The starting design is a 64-residue minibinder with two helices set against ATP synthase subunit delta from Bacteroidota. Every structure and binding effect described here is predicted; none comes from an experiment.

Target: MNQSKIAVRYAKAFFEVARDQHLLDVAKTDMEKVAGACRQSDFKLLLESPVVKTSRKKAILQQIFQNTLNNLTIKFLVMLAHNKREVYLPDIARDFIQQYFDDKGIKAAKVVTASKLDTKTQDRLEQVIAEMFKTELELTTETNPEIKGGFIIRVGDQQIDASVSSKLKRIKRQFMDTTI

Starting design: QDPLFYITLPMKEYKRALERLRRSGGSSRANEILRKILRFALKVFEILKEDALRKMRRRRRRRQ

Folding the sequences together gives this model.
Amino acid sequence: MNQSKIAVRYAKAFFEVARDQHLLDVAKTDMEKVAGACRQSDFKLLLESPVVKTSRKKAILQQIFQNTLNNLTIKFLVMLAHNKREVYLPDIARDFIQQYFDDKGIKAAKVVTASKLDTKTQDRLEQVIAEMFKTELELTTETNPEIKGGFIIRVGDQQIDASVSSKLKRIKRQFMDTTI
Amino acid sequence: QDPLFYITLPMKEYKRALERLRRSGGSSRANEILRKILRFALKVFEILKEDALRKMRRRRRRRQ
């Protein structure tokens, strides 16, 4: 039995329920918290334990998340444990978040600059790039001193290269062609 | 080298390009797209300029 097929079906089912209740953004935030919890070794051991009774797993899930997740998400986690599918929760959370990005049309964007950008600058760049491309973004930044200055922005298949290094190479070539 | 120089020089070039495009008076779809790209690039340069200025101000305060 392929684990990814099971996780995709559960993620899709939860996605549809959350969308129908107009809680999709809340559910996405909740699935990010769940994915974070799944990276902790103690929580992974709980999910995978063959000796912890189903009723106990359900109670623990409710107790851990009652103050941090929406009730819809908690009910989903408890249902997974009831159906003995809690072992798939890391994959389910990942698949939900990917489905959310696909549904929202979120594109990957990369900005390369000569010096590291602070968080305020990254947030402003994300907003301006999103406005230009009329899409939400998952923005990453890279520092590359070799460009000297300016920027390179890539969004999906599109790129804008306004780096100083490209212009300096043109100027150097023109200067080297001059007869002295 | 002054990090502002590597921002302000390309900004001047992009402003001149936008002005030349406006003077040519074309309203073709290609010219509209190019104007949009130039304005976008200028917005990005302005953001990078503000970042560089904040970093310069922090360095001055720490030396005081």

The binder's second helix makes most of the contacts. Its Phe40, Val44, Phe45, Ile47 and Leu48 cover a largely hydrophobic surface formed by a target helix (Leu125, Val128, Ile129) and neighbouring strands (Phe151, Ile153, Ile160). Further along, binder Asp51 and Arg54 lie by target Asp118 and Thr121. From the first helix, Tyr6 rests on target Lys148 and Val164.

Below, residues numbered above 100 are the target's and all others are the binder's. The starting design is the first lead.

## Candidate 1

The binder with Phe40 to His and Ala41 to Asp should bind far less avidly than the current lead. It cannot be placed reliably on the target. Phe40 had lain among Val128, Ile129, Met132, Ile153 and Ile160, with Ala41 grazing Phe151. Polar side chains probably cost too much to bury there. Both changes are dropped.

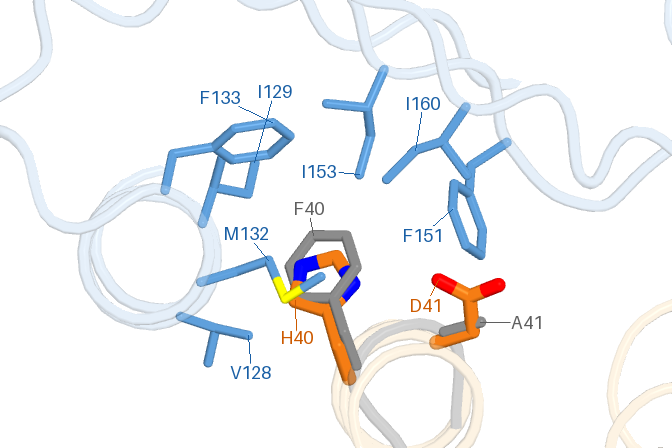
Phe40 to His and Ala41 to Asp near Val128, Met132 and Phe151, with old side chains gray, new ones orange and target residues blue. Each close-up shows one of several predicted models, with close polar atoms joined by dashes; the discussion ignores those that don't recur across predictions.

## Candidate 2

Following Val44 to Phe and Ile47 to Leu, the binder is expected to bind less tightly than the lead. Phe44 reaches target Val111 but gives up Ile153, while Leu47 loses Val128. Both remain hydrophobic, so the likely problem is shape. Neither is kept.

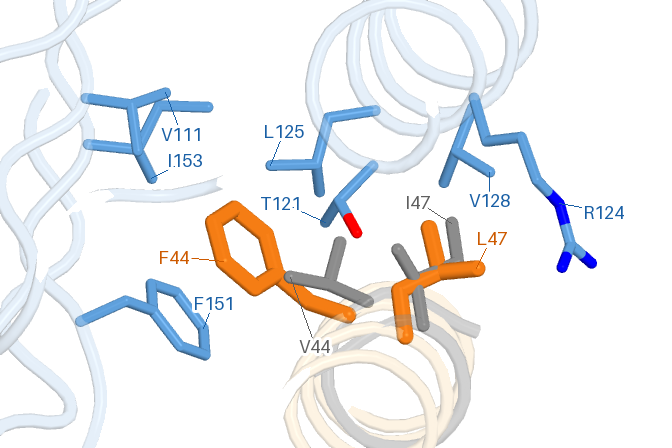
Val44 to Phe and Ile47 to Leu beside target Val111, Leu125, Val128 and Ile153.

## Candidate 3

After Phe45 to Trp and Arg54 to Gln, the modelled binder binds much more weakly, and the lead stands. Trp45 meets the same Gly150, Phe151 and Ala162 as before. Neutral, shorter Gln54 loses the salt bridge to Asp118 and the hydrogen bond to Thr121. That is the visible loss, although the larger ring may also contribute.

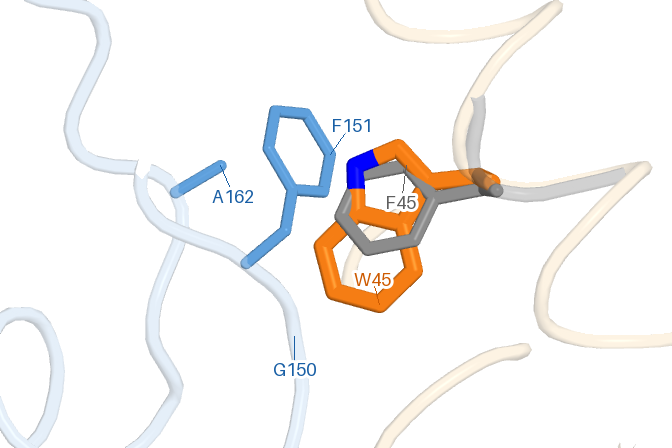
Phe45 to Trp against target Gly150, Phe151 and Ala162.

## Candidate 4

Carrying Pro3 to Glu and Asp51 to Asn, the binder forms a predicted interaction stronger than the lead's. Asp51 had held a negative charge close to target Asp118. Asn51 removes it, keeps the hydrogen bond to Thr121, touches Leu117 and bonds to the backbone of Lys116 and Asp118. Unlike a carboxylate, its amide can donate hydrogen bonds as well as accept them.

Glu3 adds a hydrogen bond to Ser115 where proline had no lasting contact, so credit may be shared. Although Glu50 loses its salt bridge to Arg124, this candidate becomes the current lead.

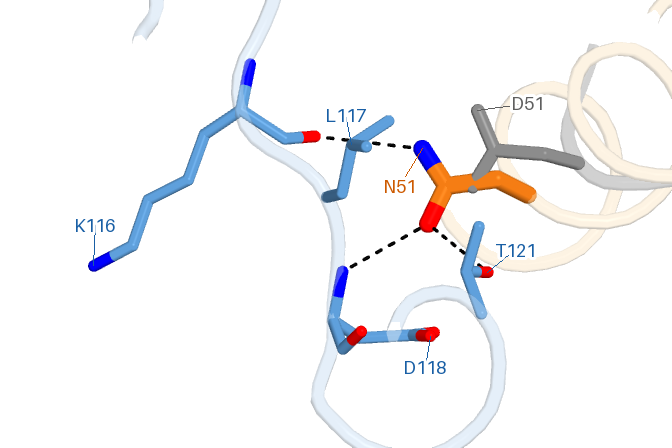
Asp51 to Asn beside target Lys116, Leu117, Asp118 and Thr121.

## Candidate 5

With Ala30 to Thr and Arg58 to Lys, the binder may well bind about as before in the model. Thr30 loses alanine's contact with Met176, and Lys58 gives up a glancing approach to Asp118. Both contacts seem peripheral. The lead is unchanged.

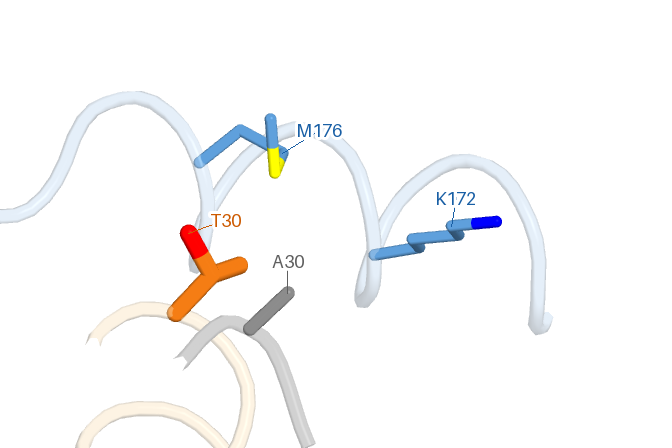
Ala30 to Thr near target Lys172 and Met176.

## Candidate 6

With Ile47 to Leu and Asn51 to Val, predicted affinity falls sharply. Valine's side chain cannot hydrogen-bond, so the links to Lys116, Asp118 and Thr121 disappear. Leu47 again misses Val128, and also loses Thr121. The target's loop appears to need a polar partner, though both changes may matter. Neither is kept.

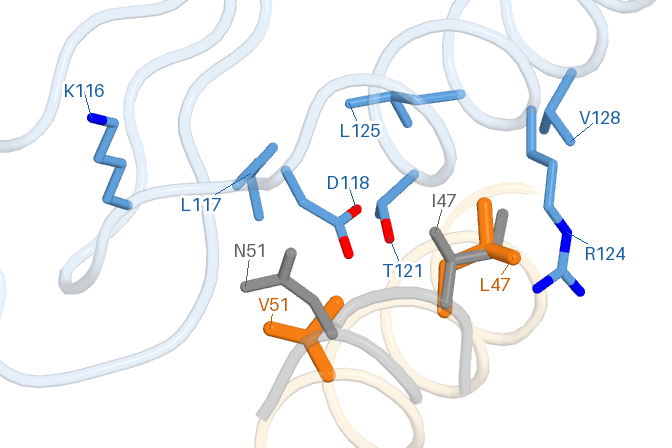
Ile47 to Leu and Asn51 to Val along target Lys116, Asp118, Thr121 and Val128.

## Candidate 7

The binder with Tyr6 to Asn and Leu48 to Gln should bind far less avidly than the lead, which stays. No dependable bound arrangement emerges. Tyr6 had covered Lys148, Gly149 and Val164, and Leu48 had nestled against Thr113, Leu117 and Phe151. Amides are probably poor substitutes for those nonpolar surfaces.

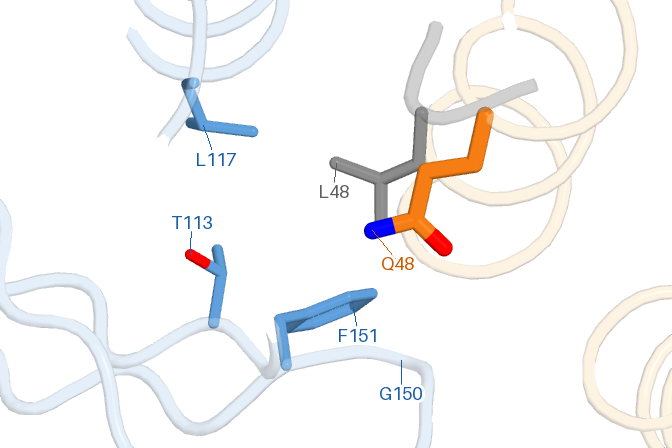
Leu48 to Gln among target Thr113, Leu117 and Phe151.

## Candidate 8

Following Tyr14 to Glu and Glu50 to Pro, the binder is expected to bind much less tightly. Its position on the target becomes uncertain. Tyr14 had leaned on Ile171, a poor partner for a charge. Glu50 had no persistent contact in the lead, but proline may disrupt the helix that carries most of the interface. Both are discarded.

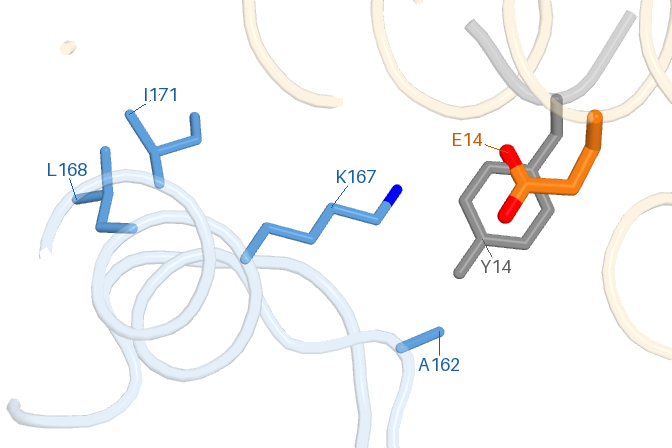
Tyr14 to Glu near target Ala162, Lys167 and Ile171.

## Candidate 9

After Pro10 to Leu and Arg57 to Ala, the modelled binder binds more strongly. Leu10 reaches target Val164, which proline did not hold, and leucine also suits a helix better. Glu3 gains Ala114 and Tyr14 gains Ala162, while a few contacts lapse, including Leu48 with Leu117. Position 57 stays clear of the target, making Leu10 the likelier cause, though it is not tested alone. This becomes the current lead.

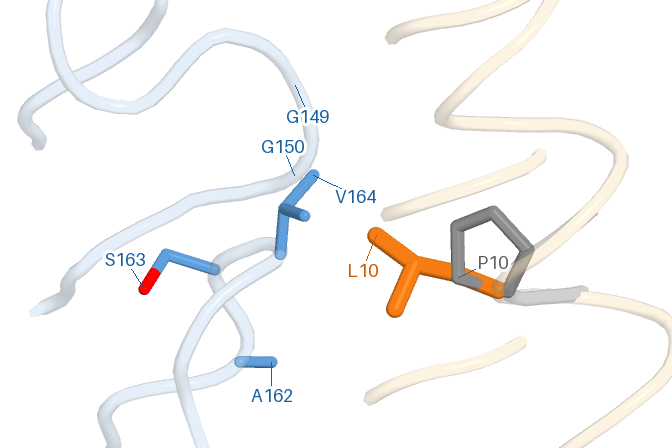
Pro10 to Leu beside target Gly149, Ala162 and Val164.

## Candidate 10

Carrying Val44 to Ser and Arg54 to Tyr, the binder forms a weaker predicted interaction than the lead. Small, polar Ser44 keeps Phe151 but loses Leu125 and Ile153, probably leaving a gap. Tyr54 only brushes Asp118, without arginine's salt bridge or its hydrogen bond to Thr121. The lead stands.

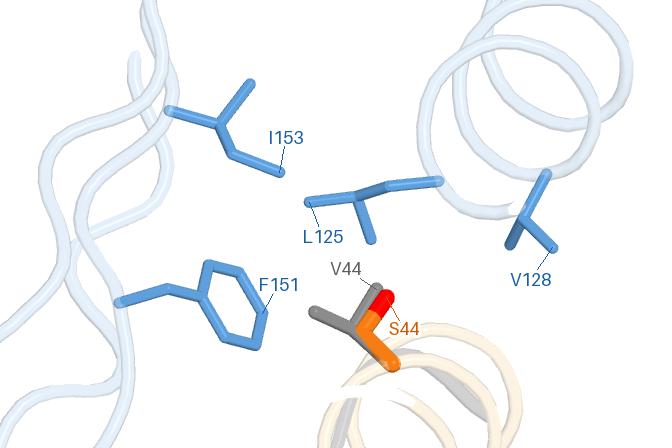
Val44 to Ser facing target Leu125, Phe151 and Ile153.

## Candidate 11

With Ile7 to Asp and Arg58 to His, the binder may well bind less avidly, according to the prediction. Asp7 turns a faint contact with Gly150 into a hydrogen bond to its backbone, and His58 loses only a marginal contact with Asp118. These contacts do not explain the decline. Both changes are dropped.

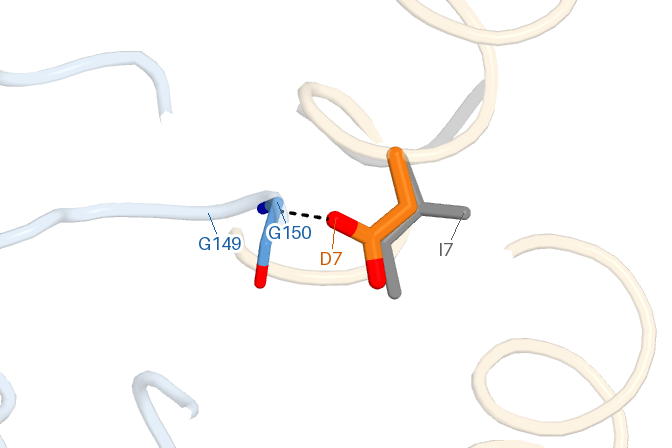
Ile7 to Asp next to target Gly149 and Gly150.

## Candidate 12

With Ala41 to Val and Arg54 to Tyr, predicted affinity falls. Val41 touches Phe151 just as alanine does, while Tyr54 again forfeits the bonds to Asp118 and Thr121. The repeat points toward position 54, where removing the like charge near target Lys120 does not seem to compensate. The lead stays.

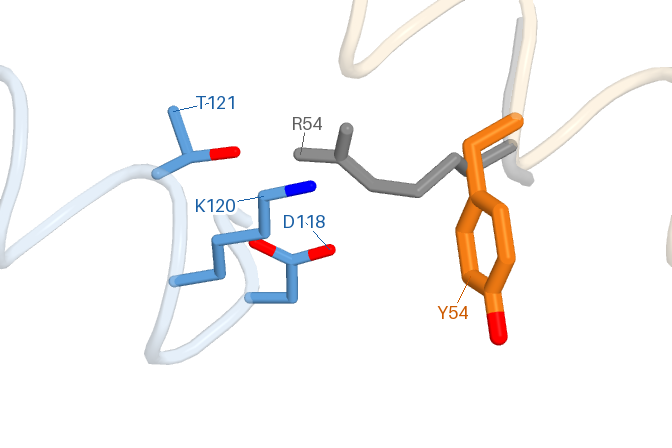
Arg54 to Tyr near target Asp118, Lys120 and Thr121.

## Candidate 13

The binder with Arg29 to His and Leu34 to Tyr should bind about as avidly as the lead. Neither position has a lasting contact with the target before or after, which likely explains the indifference. Neither change is carried forward.

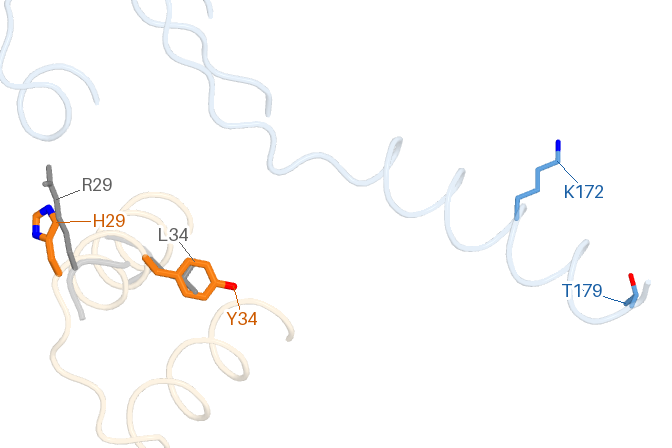
Arg29 to His and Leu34 to Tyr, shown with target Lys172 and Thr179.

## Candidate 14

Following Ile47 to Thr and Arg54 to Ile, the binder is expected to bind far less tightly. Threonine branches like isoleucine but is smaller and polar, and it loses Thr121 and Val128. Ile54 can make neither of arginine's bonds to Asp118 and Thr121. Both losses plausibly contribute, and the lead is retained.

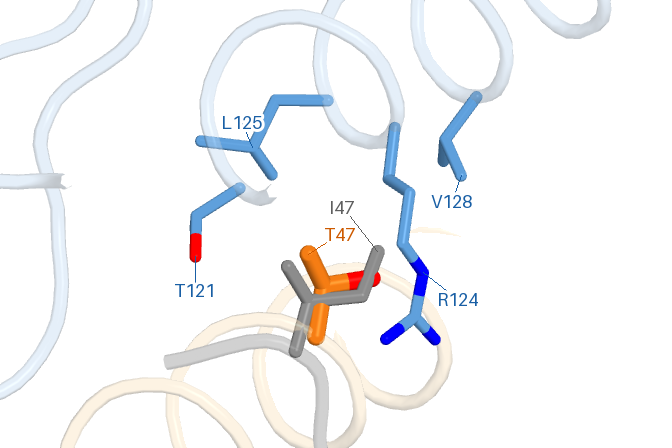
Ile47 to Thr against target Thr121, Arg124, Leu125 and Val128.

## Candidate 15

After Phe40 to Trp and Phe45 to Val, the modelled binder binds more weakly. Trp40 keeps its neighbours and adds Phe133, Phe151 and a hydrogen bond to the backbone of Val128. However, Val45 loses Gly150 and Ala162, and Val44 comes away from Leu125 and Ile153. Extra bulk at one position and less at the other may unseat the helix. The pair is dropped.

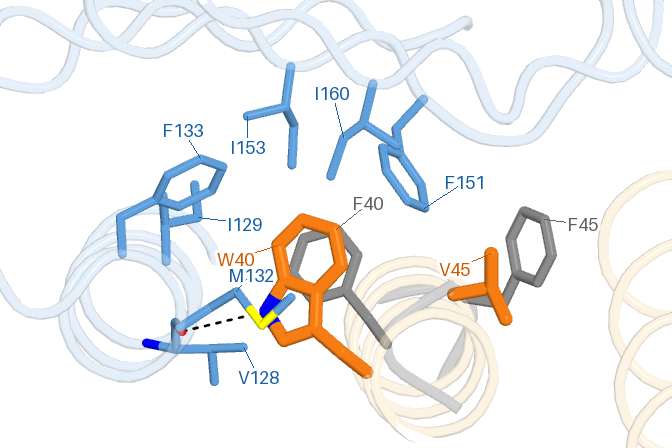
Phe40 to Trp and Phe45 to Val among target Val128, Met132, Phe133 and Phe151.

## Candidate 16

Carrying Tyr6 to Arg and Ile47 to Arg, the binder forms a much weaker predicted interaction than the lead. Arg6 still touches Lys148 and Val164 and adds a hydrogen bond to the Lys148 backbone. Arg47 abandons Thr121, Leu125 and Val128 and puts a positive charge beside target Arg124, making it the likelier culprit. Neither is kept.

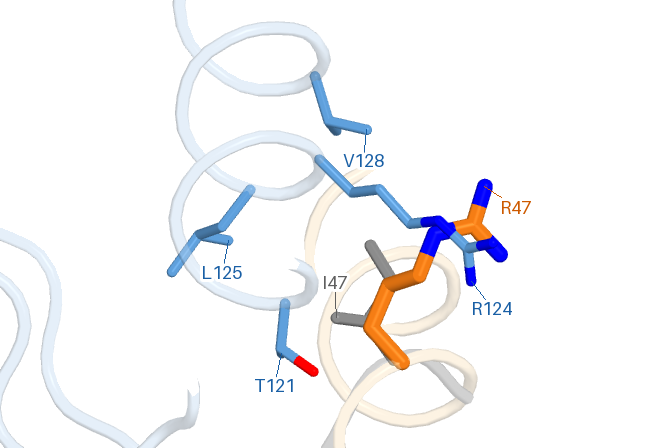
Ile47 to Arg beside target Arg124, Leu125 and Val128.

## The final design

Candidate 9 is the best overall, carrying Pro3 to Glu, Pro10 to Leu, Asp51 to Asn and Arg57 to Ala. It is predicted to bind far better than the starting design, with a confidently modelled interface.

Final design: QDELFYITLLMKEYKRALERLRRSGGSSRANEILRKILRFALKVFEILKENALRKMARRRRRRQ

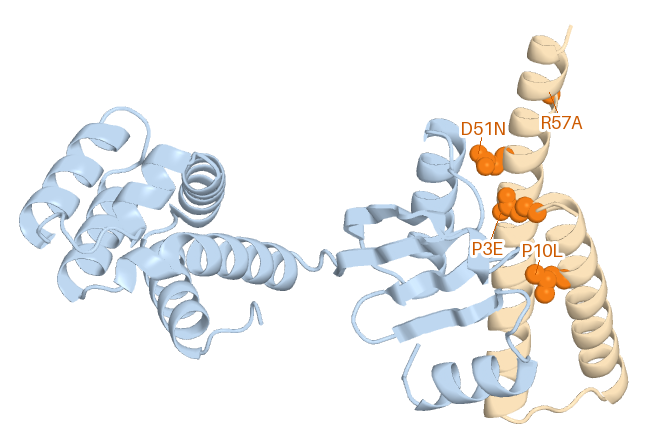
The whole final complex, with the target pale blue, the binder pale orange and side chains that differ from the start as orange spheres.

## What the target wants

Changes come in pairs, so preferences at single positions are inferences. The predictions favor a closely fitted hydrophobic face on the binder's second helix: aromatic Phe40 and Phe45, compact Val44, Ile47 reaching target Val128, and Leu48 against target Phe151, with nonpolar Ala41 alongside.

At the polar end, they favor a neutral hydrogen-bonding side chain, Asn51, for the backbone of target Lys116 and Asp118, and a long positive one, Arg54, for Asp118 and Thr121. On the first helix, they favor Tyr6 and Leu10 around target Val164, Tyr14 on Ala162, and polar Glu3 by Ser115.

They disfavor polar or charged groups in the hydrophobic face, like charges at 47 and 51 facing target Arg124 and Asp118, and probably proline within the second helix. Resizing or reshaping the core side chains brings no predicted gain in the pairs tried, even when it adds contacts.